# Refining an antibody Fv against a winged helix-turn-helix domain-containing protein

The target is a winged helix-turn-helix domain-containing protein, with this sequence: MEFIKPRRKITYKERIQQIGELLNKYGEVSQIDLFKKWQITPHYIRTLLLYAKQVYTYAEYDEENGVLYIPERKQKGEASNE

The starting Fv, numbered sequentially along each chain, is: VH: QVQLKESGPGLVAPSQSLSITCTVSGFSLTTYSVNWVRQPPGKGLEWLGMIRKKGKEYYNSALKSRLSISKDNSKSQVFLKMNSLHTDDTARYYCARNVNLLLDYWGQGTTLTVSS VL: DIQMTQSPASLSASVGETVTITCRASGNIDYYLAWYQQKQGKSPQLLVYYGTALKDGVPSRFSGSGSGTQYSLKINSLQPEDFGSYYCQHLDKRTATFGGGTKLEIK

Folding the sequences together gives this model.
């Protein structure tokens, strides 16, 4: 079976899963990085990040910076001048 | 409804100090930062500084020695103070909410005139 | 500190024309750039963010483009309500810098 690898749209479920993967790998996922990656509206990205926060309950959302993050990992690396 | 409103003295003499208050509603100062921006008559926007949600302050390097930003989270107020006023400090002063490294909501601004 | 150089400082154009305003950063800002419109006597309003994303409700005749150090705002088919001033801005966690502004006057 020969597969053609077209550039396909990412489903809603896949977006939440990818957010979770990035979150667990790096400790955070930013709105602007997802904008660069997916080229979808920043409003929709914020909606996805807020939903991901409900799924990945160990995470918090930083509205000021547009970042979903794991507090334990951020607190260990955070400088006082954050 | 997100709103920001600046209030200040209107007219101040040179060498005196300015104090302007930004009163916010519809959001918490523990969640968002606030920026101060001014605009001299007929001129462009100049960023003055910001106060982050946890209270860290950052300033325009050219003005830092004369500026102080503070806040009272429980009163939903952000304060701008500027010392040693010159006539060149005559401007409209705005506060604006910082979200996602953007200034998404602005107050209407308040005019400061520095004149003897 | 990042410096923002905006050009032109002023621009006169007729209704229906297309105009482009440019902004150059002194260092790579990697899409941390916004465009604001300020109509006479009003507060600035956000038009474009992340260099290219239109804020909801902004007419599609506005478009942002660019990357790295150079960004542009294009206004196709100018309308009378587009008259005013335009500013680019770089903002990060510690500082913000506005471009010098462009005053757009309708001929």
């Amino acid at each position: 079976m020969e597969f053609i690898k077209p550039r396909r749209k990412i489903t809603y479920k896949e977006r939440i899963q990818q957010i979770g993967e990035l979150l667990n790998k790096y400790g955070e996922v930013s709105q602007i990085d997802l904008f660069k990656k997916w080229q979808i509206t920043p409003h929709y990205i914020r909606t996805l990040l807020l939903y991901a926060k409900q799924v990945y309950t160990y995470a918090e959302y930083d509205e000021e910076n547009g970042v979903l993050y794991i507090p334990e990992r951020k607190q260990k690396g955070e400088a006082s001048n954050e | 409804q997100v709103q920001l409103k600046e209030s200040g003295p209107g007219l101040v003499a040179p060498s005196q100090s300015l104090s302007i208050t930004c009163t916010v509603s519809g959001f918490s100062l523990t969640t968002y930062s606030v920026n101060w921006v001014r605009q001299p008559p007929g001129k462009g926007l100049e960023w003055l500084g910001m106060i982050r949600k946890k209270g860290k302050e950052y300033y325009n390097s050219a003005l830092k020695s004369r500026l102080s930003i503070s806040k009272d989270n429980s009163k939903s107020q952000v304060f701008l103070k500027m010392n040693s006023l010159h006539t060149d400090d005559t401007a409209r002063y705005y506060c604006a909410r910082n979200v996602n490294l953007l200034l998404d909501y602005w107050g209407q601004g308040t005019t400061l005139t520095v004149s003897s | 500190d990042i410096q923002m150089t905006q050009s032109p400082a002023s621009l006169s154009a007729s209704v229906g024309e297309t105009v482009t305003i440019t902004c150059r950063a002194s260092g790579n800002i990697d899409y941390y750039l916004a465009w604001y419109q300020q109509k006479q006597g009003k507060s600035p309003q956000l038009l474009v963010y992340y260099g290219t994303a239109l804020k909801d409700g902004v007419p599609s005749r506005f478009s942002g483009s660019g990357s790295g150090t150079q960004y542009s705002l294009k206004i196709n088919s100018l309308q009378p309500e587009d008259f005013g001033s335009y500013y680019c801005q770089h903002l990060d966690k510690r500082t913000a810098t506005f471009g010098g502004g462009t005053k757009l006057e309708i001929k």

Every structure and binding outcome described here comes from computational prediction, and nothing has been measured.

## Round 1: Light-chain positions 30 and 31

The first variant has phenylalanine in place of light-chain Asp30 and lysine in place of light-chain Tyr31, both in CDR-L1. It is predicted to bind far worse, so the starting design stays.

Both original residues meet Lys36 on a target helix, Asp30 through a salt bridge and Tyr31 through packing. The model cannot place the variant reliably, so its contacts are unknown. Removing an acid and adding a base beside a lysine is plausibly unfavorable, but the effects of the two substitutions cannot be separated.

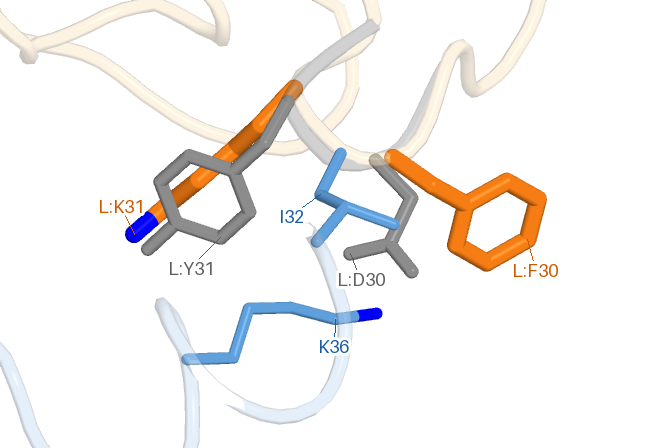
Phenylalanine in place of light-chain Asp30 and lysine in place of Tyr31, overlaid on the earlier pose near target Ile32 and Lys36, with old side chains gray, new ones orange and target residues blue. The close-ups each come from a single predicted structure, whose polar contacts are dashed; the text counts only contacts that most of the models share.

## Round 2: Heavy-chain position 53

Leucine goes in place of heavy-chain Lys53, in CDR-H2. This is predicted to impair binding severely and is dropped.

Lys53 forms a salt bridge with target Asp62, packs against target Glu64 and shares a backbone hydrogen bond with it. No dependable pose emerges for the variant. Leucine has no charge to offer this acidic stretch, so the loss of the salt bridge is a likely cause.

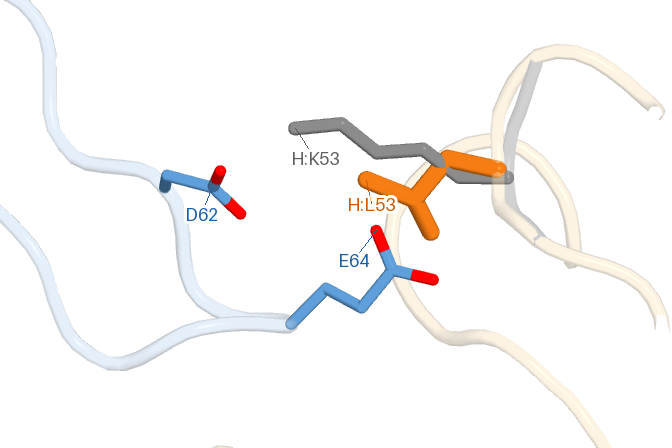
Leucine in place of heavy-chain Lys53, superimposed on the earlier pose beside target Asp62 and Glu64.

## Round 3: Light-chain position 31

With asparagine in place of light-chain Tyr31, predicted binding is about the same, and the starting design remains the best so far.

Asparagine rests against target Lys36 as tyrosine did, which suggests that this contact does not need an aromatic ring. Elsewhere, heavy-chain Ser33 and Leu101 gain backbone hydrogen bonds to target Glu64, while heavy-chain Asn100 loses its hydrogen bond to target Gln31.

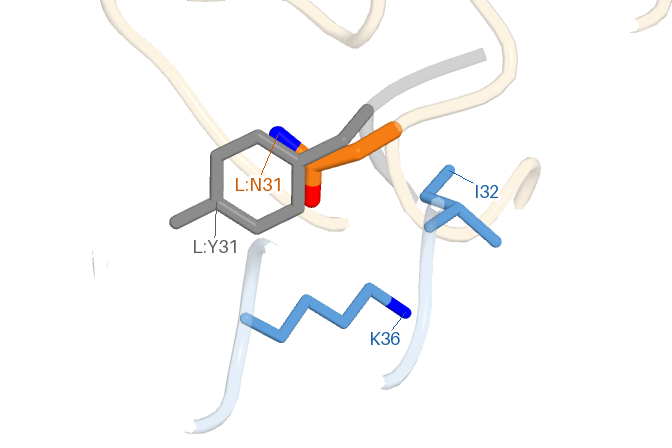
Asparagine in place of light-chain Tyr31, with target Ile32 and Lys36.

## Round 4: Light-chain positions 31 and 53

This round combines asparagine in place of light-chain Tyr31 with asparagine in place of light-chain Ala53, in CDR-L2. By the model, the variant is much less likely to bind, and neither substitution is kept.

Ala53 lies against target Phe35 and Pro42, a hydrophobic patch. The variant's position on the target is uncertain. Because Asn31 alone was neutral, suspicion falls on Asn53, whose larger, polar side chain may fit poorly where a methyl group sat.

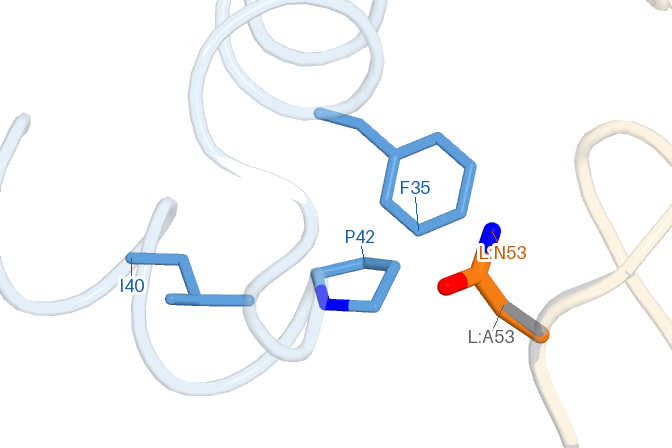
Asparagine in place of light-chain Ala53, laid over the earlier pose near target Phe35, Ile40 and Pro42.

## Round 5: Heavy-chain position 32 and light-chain position 52

Glutamate in place of heavy-chain Tyr32 comes together with tyrosine in place of light-chain Thr52. The pair is predicted to impair binding greatly and is set aside.

Heavy-chain Tyr32, in CDR-H1, packs against target Glu63, while light-chain Thr52, in CDR-L2, only grazes target Phe35. The model finds no convincing arrangement for the variant. The new glutamate could repel Glu63, or the bulky tyrosine could crowd the edge of the interface, and this round cannot distinguish the two.

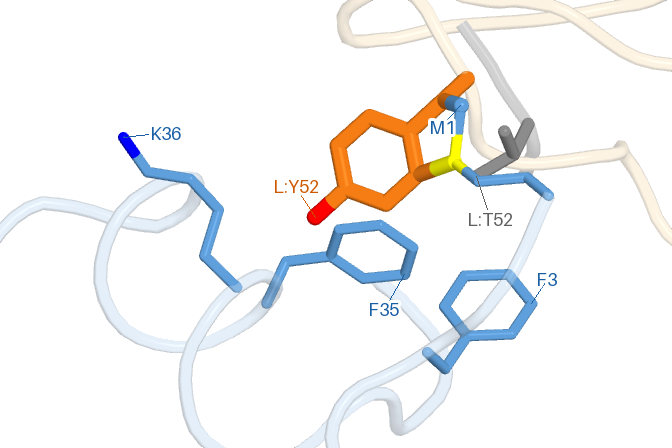
Tyrosine in place of light-chain Thr52, with target Met1, Phe3, Phe35 and Lys36.

## Round 6: Light-chain position 32

Arginine in place of light-chain Tyr32, in CDR-L1, is predicted to improve binding. This variant becomes the best design so far.

Arginine keeps the packing against target Ile32, as its long aliphatic stem allows, although it brings a positive charge close to target Lys36. In the heavy chain, Ser33 and Leu101 gain backbone hydrogen bonds to target Glu64, Leu101 packs against target Asn65, and Asn100 loses its hydrogen bond to the backbone of target Gly66.

The local contacts do not explain the gain. A better fit of the heavy chain may contribute, but the same bonds to Glu64 appeared in round 3 without a net benefit.

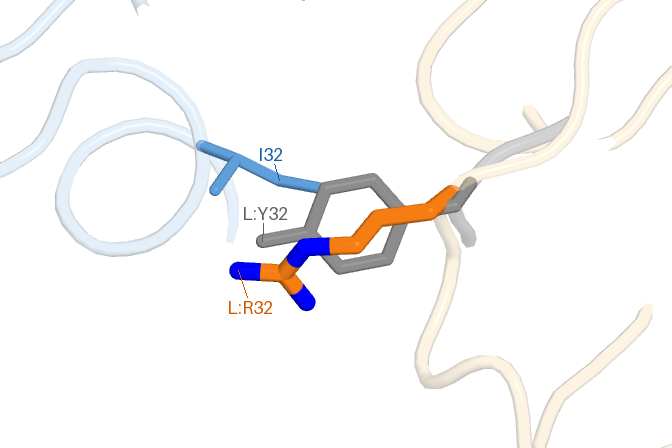
Arginine in place of light-chain Tyr32, beside target Ile32.

## Round 7: Light-chain position 30

Threonine is tried in place of light-chain Asp30. The variant is predicted to bind much worse, so Asp30 stays.

The salt bridge to target Lys36 disappears, and threonine only brushes that residue and target Ile32. Light-chain Tyr31 gains packing against target Ile32, light-chain Lys93 pairs with target Glu78, and light-chain Arg32 no longer sits close to Lys36. None of this compensates, which suggests that the charge pair at position 30 is an important anchor.

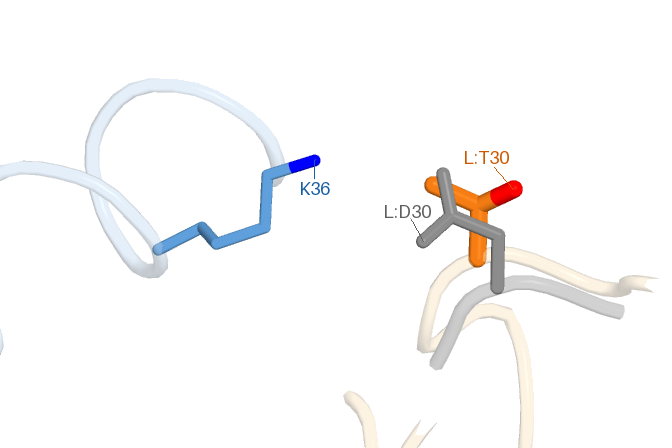
Threonine in place of light-chain Asp30, with target Lys36.

## Round 8: Light-chain position 32

Phenylalanine in place of light-chain Arg32 makes the Fv far less likely to bind, by the model. Arginine is retained.

The ring still packs against target Ile32 and brings no charge near target Lys36, so the local contacts offer little explanation. Farther away, heavy-chain Leu101 loses its packing against target Asn65, and heavy-chain Asn100 regains its bond to target Gly66, partly reversing round 6. Both aromatic residues fare worse here than arginine, perhaps because its flexibility lets the neighboring loops settle differently.

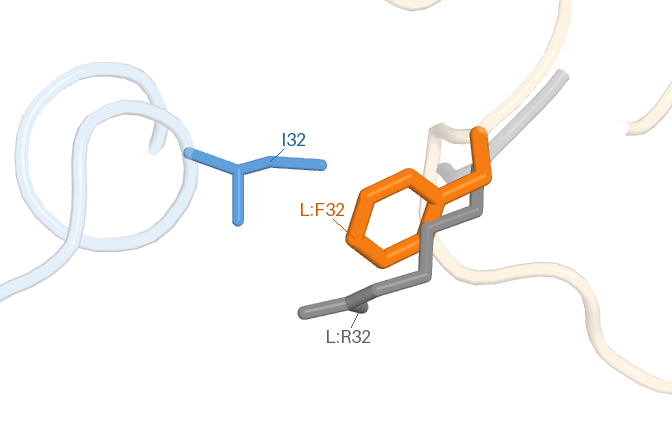
Phenylalanine in place of light-chain Arg32, next to target Ile32.

## Round 9: Heavy-chain position 101 and light-chain position 50

The next variant carries glutamine in place of heavy-chain Leu101 and histidine in place of light-chain Tyr50. It is predicted to bind far worse and is not carried forward.

Leu101, in CDR-H3, makes a backbone-to-backbone hydrogen bond with target Glu64 and packs against target Asn65. Tyr50, in CDR-L2, hydrogen-bonds to target Gln31 and lies across target Gln31, Ile32, Phe35 and Pro42. The variant yields no trustworthy pose. Histidine would probably cover less of that surface, and glutamine is more polar than leucine, so either could be responsible.

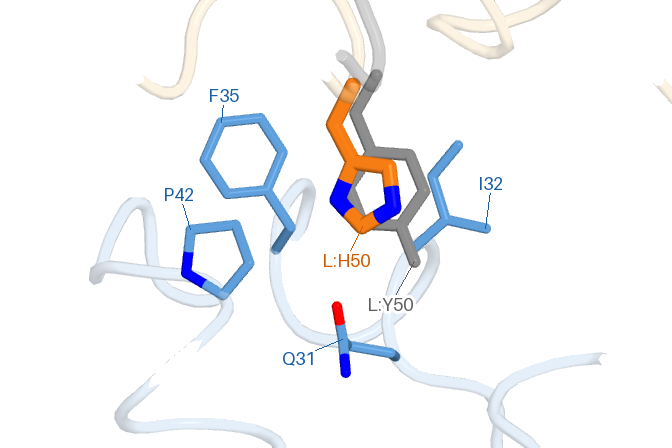
Histidine in place of light-chain Tyr50, with target Gln31, Ile32, Phe35 and Pro42.

## Round 10: Heavy-chain position 53

Aspartate in place of heavy-chain Lys53 is predicted to impair binding sharply. The best design so far keeps its lysine.

Aspartate preserves the packing and backbone hydrogen bond with target Glu64, but the salt bridge gives way to a negative charge near target Asp62 and Glu64. Heavy-chain Ser33 also loses its bond to Glu64, and heavy-chain Lys56 its packing against target Glu82. Together with the leucine result, this suggests that position 53 needs a positive charge.

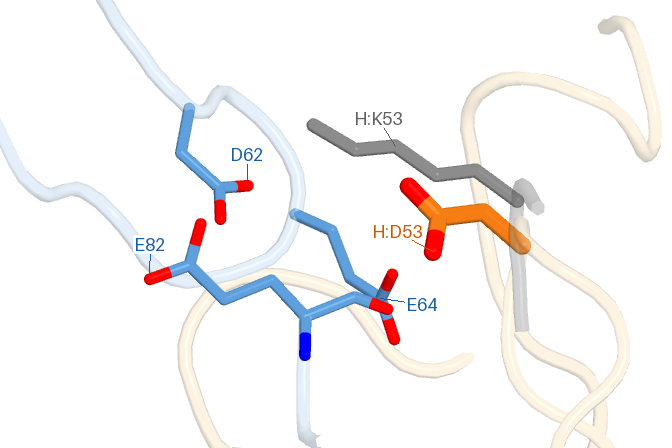
Aspartate in place of heavy-chain Lys53, with target Asp62, Glu64 and Glu82.

## Round 11: Light-chain position 30

With tyrosine in place of light-chain Asp30, the Fv is much less likely to bind, by the model, and the substitution is discarded.

The variant cannot be positioned with confidence. Tyrosine and threonine differ greatly in size, yet neither can form the salt bridge to target Lys36, so the missing charge is the simplest explanation for both results. It may also account for round 1.

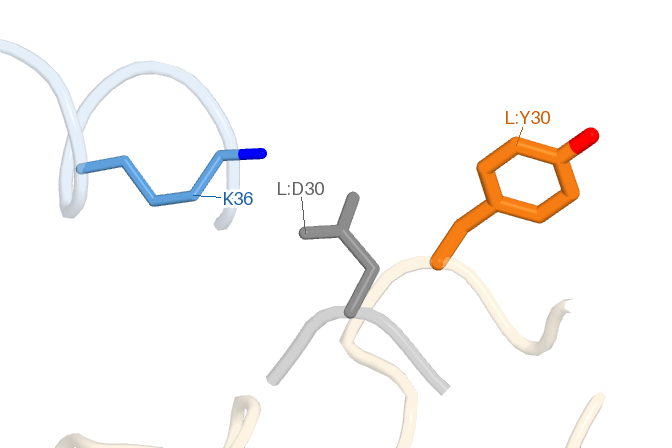
Tyrosine in place of light-chain Asp30, near target Lys36.

## Round 12: Heavy-chain position 56

Valine in place of heavy-chain Lys56, in CDR-H2, leaves predicted binding essentially unchanged. It is not adopted.

Lys56 packs against Glu82, the last residue of the target sequence, and their backbones share a hydrogen bond. Valine makes no consistent contact with the target. Chain ends are often mobile, which may be why these contacts can be lost at little cost.

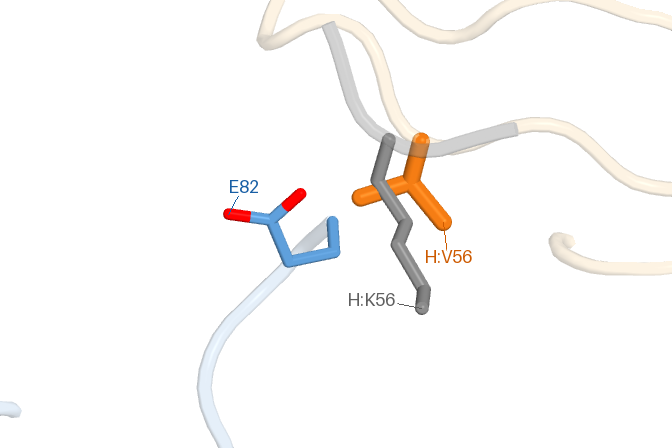
Valine in place of heavy-chain Lys56, with target Glu82.

## Round 13: Heavy-chain position 33 and light-chain position 93

Glycine in place of heavy-chain Ser33 is paired with arginine in place of light-chain Lys93. The variant is predicted to bind better, and both substitutions enter the best design so far.

Glycine, in CDR-H1, keeps the backbone hydrogen bond to target Glu64, which needs no side chain. Arginine, in CDR-L3, packs against target Asn65 as lysine did, adds a salt bridge to target Glu28 and avoids lysine's closeness to target Lys74. Heavy-chain Lys56 loses its packing against target Glu82. The improved charge pairing is a possible reason for the gain, but neither substitution can be credited alone.

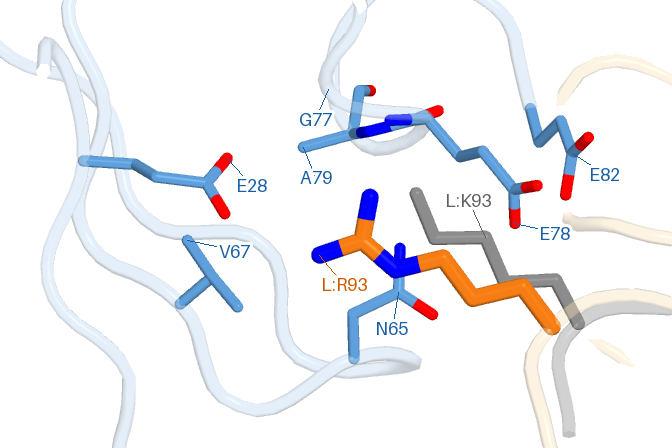
Arginine in place of light-chain Lys93, with target Glu28, Asn65, Val67, Gly77, Glu78, Ala79 and Glu82.

## Round 14: Heavy-chain position 99

Alanine in place of heavy-chain Val99, in CDR-H3, makes the Fv more likely to bind, by the model. It is carried forward in the best design so far.

Both residues make only glancing contact with target Glu63 and Glu64, so direct contacts do not account for the result. A smaller, unbranched side chain may help CDR-H3 present its backbone to this target loop. Light-chain Arg32 is also no longer close to the like charge of target Lys36.

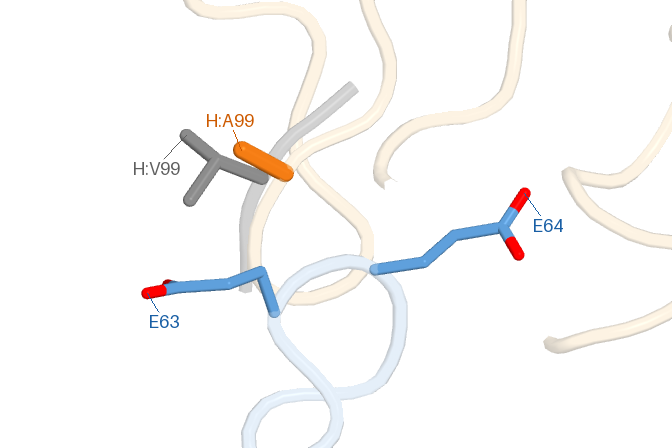
Alanine in place of heavy-chain Val99, beside target Glu63 and Glu64.

## Round 15: Heavy-chain position 99 and light-chain position 93

Valine goes in place of heavy-chain Ala99 and lysine in place of light-chain Arg93. These reversions are predicted to impair binding substantially, so Ala99 and Arg93 stay.

Position 99 still only skims target Glu63 and Glu64, and position 93 still packs against target Asn65. The salt bridge from Arg93 to target Glu28 is already absent from the best design so far, so its loss cannot be the cause. Heavy-chain Asn98 does lose its packing against Glu64, which fits the idea that alanine helps seat CDR-H3. The share due to lysine remains unclear.

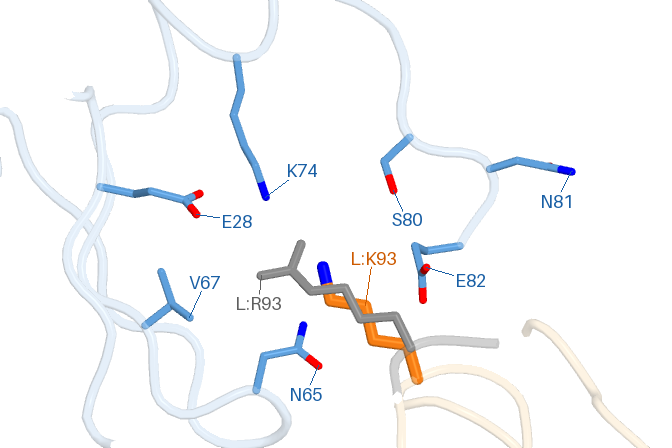
Lysine in place of light-chain Arg93, with target Glu28, Asn65, Val67, Lys74, Ser80, Asn81 and Glu82.

## Round 16: Heavy-chain position 56 and light-chain position 31

This variant has threonine in place of heavy-chain Lys56 and asparagine in place of light-chain Tyr31. It is predicted to bind about equally well, and the best design so far stands.

Lys56 has no persistent target contact at this stage, and threonine only grazes target Asn81 and Glu82. Asparagine trades tyrosine's packing against target Lys36 for light contact with that residue and target Ile32. As in rounds 3 and 12, both positions appear to tolerate these smaller side chains.

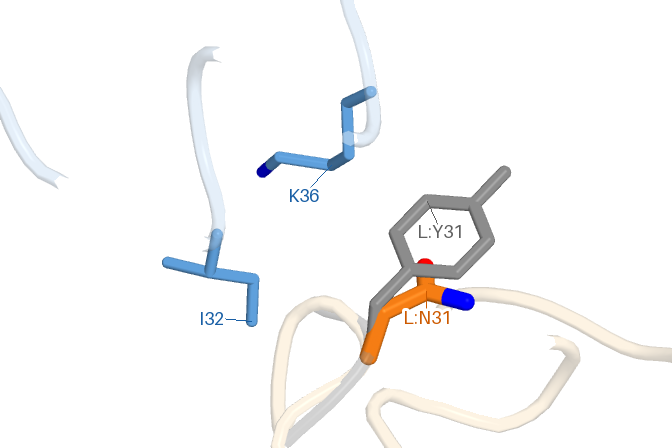
Asparagine in place of light-chain Tyr31, shown with target Ile32 and Lys36.

## The resulting design

The best design overall comes from round 14: VH: QVQLKESGPGLVAPSQSLSITCTVSGFSLTTYGVNWVRQPPGKGLEWLGMIRKKGKEYYNSALKSRLSISKDNSKSQVFLKMNSLHTDDTARYYCARNANLLLDYWGQGTTLTVSS VL: DIQMTQSPASLSASVGETVTITCRASGNIDYRLAWYQQKQGKSPQLLVYYGTALKDGVPSRFSGSGSGTQYSLKINSLQPEDFGSYYCQHLDRRTATFGGGTKLEIK

It has glycine in place of heavy-chain Ser33, alanine in place of heavy-chain Val99, and arginines in place of light-chain Tyr32 and Lys93. It is predicted to bind far better than the starting Fv, and the model is confident of its interface.

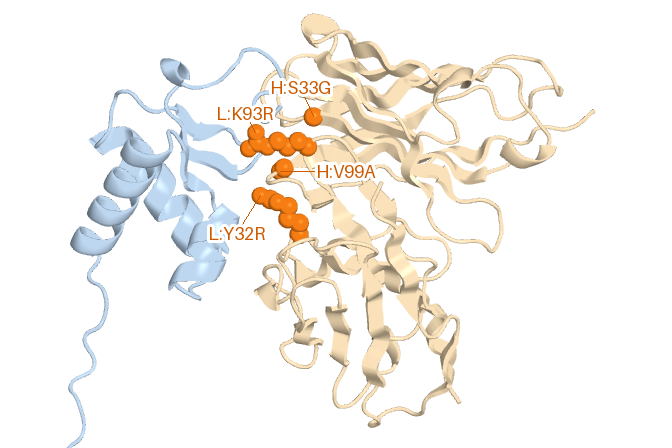
The whole final complex, with the target pale blue, the binder pale orange and side chains that differ from the start shown as orange spheres.

## What this target wants from a binder

The predictions favor complementary charges at two sites. Heavy-chain position 53 needs a positive side chain facing target Asp62, and light-chain position 30 needs a negative one facing target Lys36. Every variant that removes either charge is predicted to bind far worse.

Along the target's Glu63–Asn65 loop, the model favors backbone hydrogen bonds from heavy-chain Gly33, Asn100 and Leu101, with a small residue at position 99. Heavy-chain Arg52, never varied, adds a salt bridge to target Glu64, and heavy-chain Tyr32 packs against target Glu63. Light-chain Arg93 rests against target Asn65, though its benefit is seen only together with heavy-chain Gly33.

On the helical surface, the predictions favor arginine over tyrosine or phenylalanine at light-chain position 32, against target Ile32. They also support keeping aromatic light-chain Tyr50 and small, nonpolar Ala53 over target Phe35 and Pro42, although that evidence comes from paired substitutions.

Light-chain position 31 and heavy-chain position 56 allow some variation without predicted gain. The changes to avoid are those that break either anchoring salt bridge, put an acid beside the target's acidic loop, restore bulk at heavy-chain position 99, or bring a larger polar group onto the hydrophobic patch.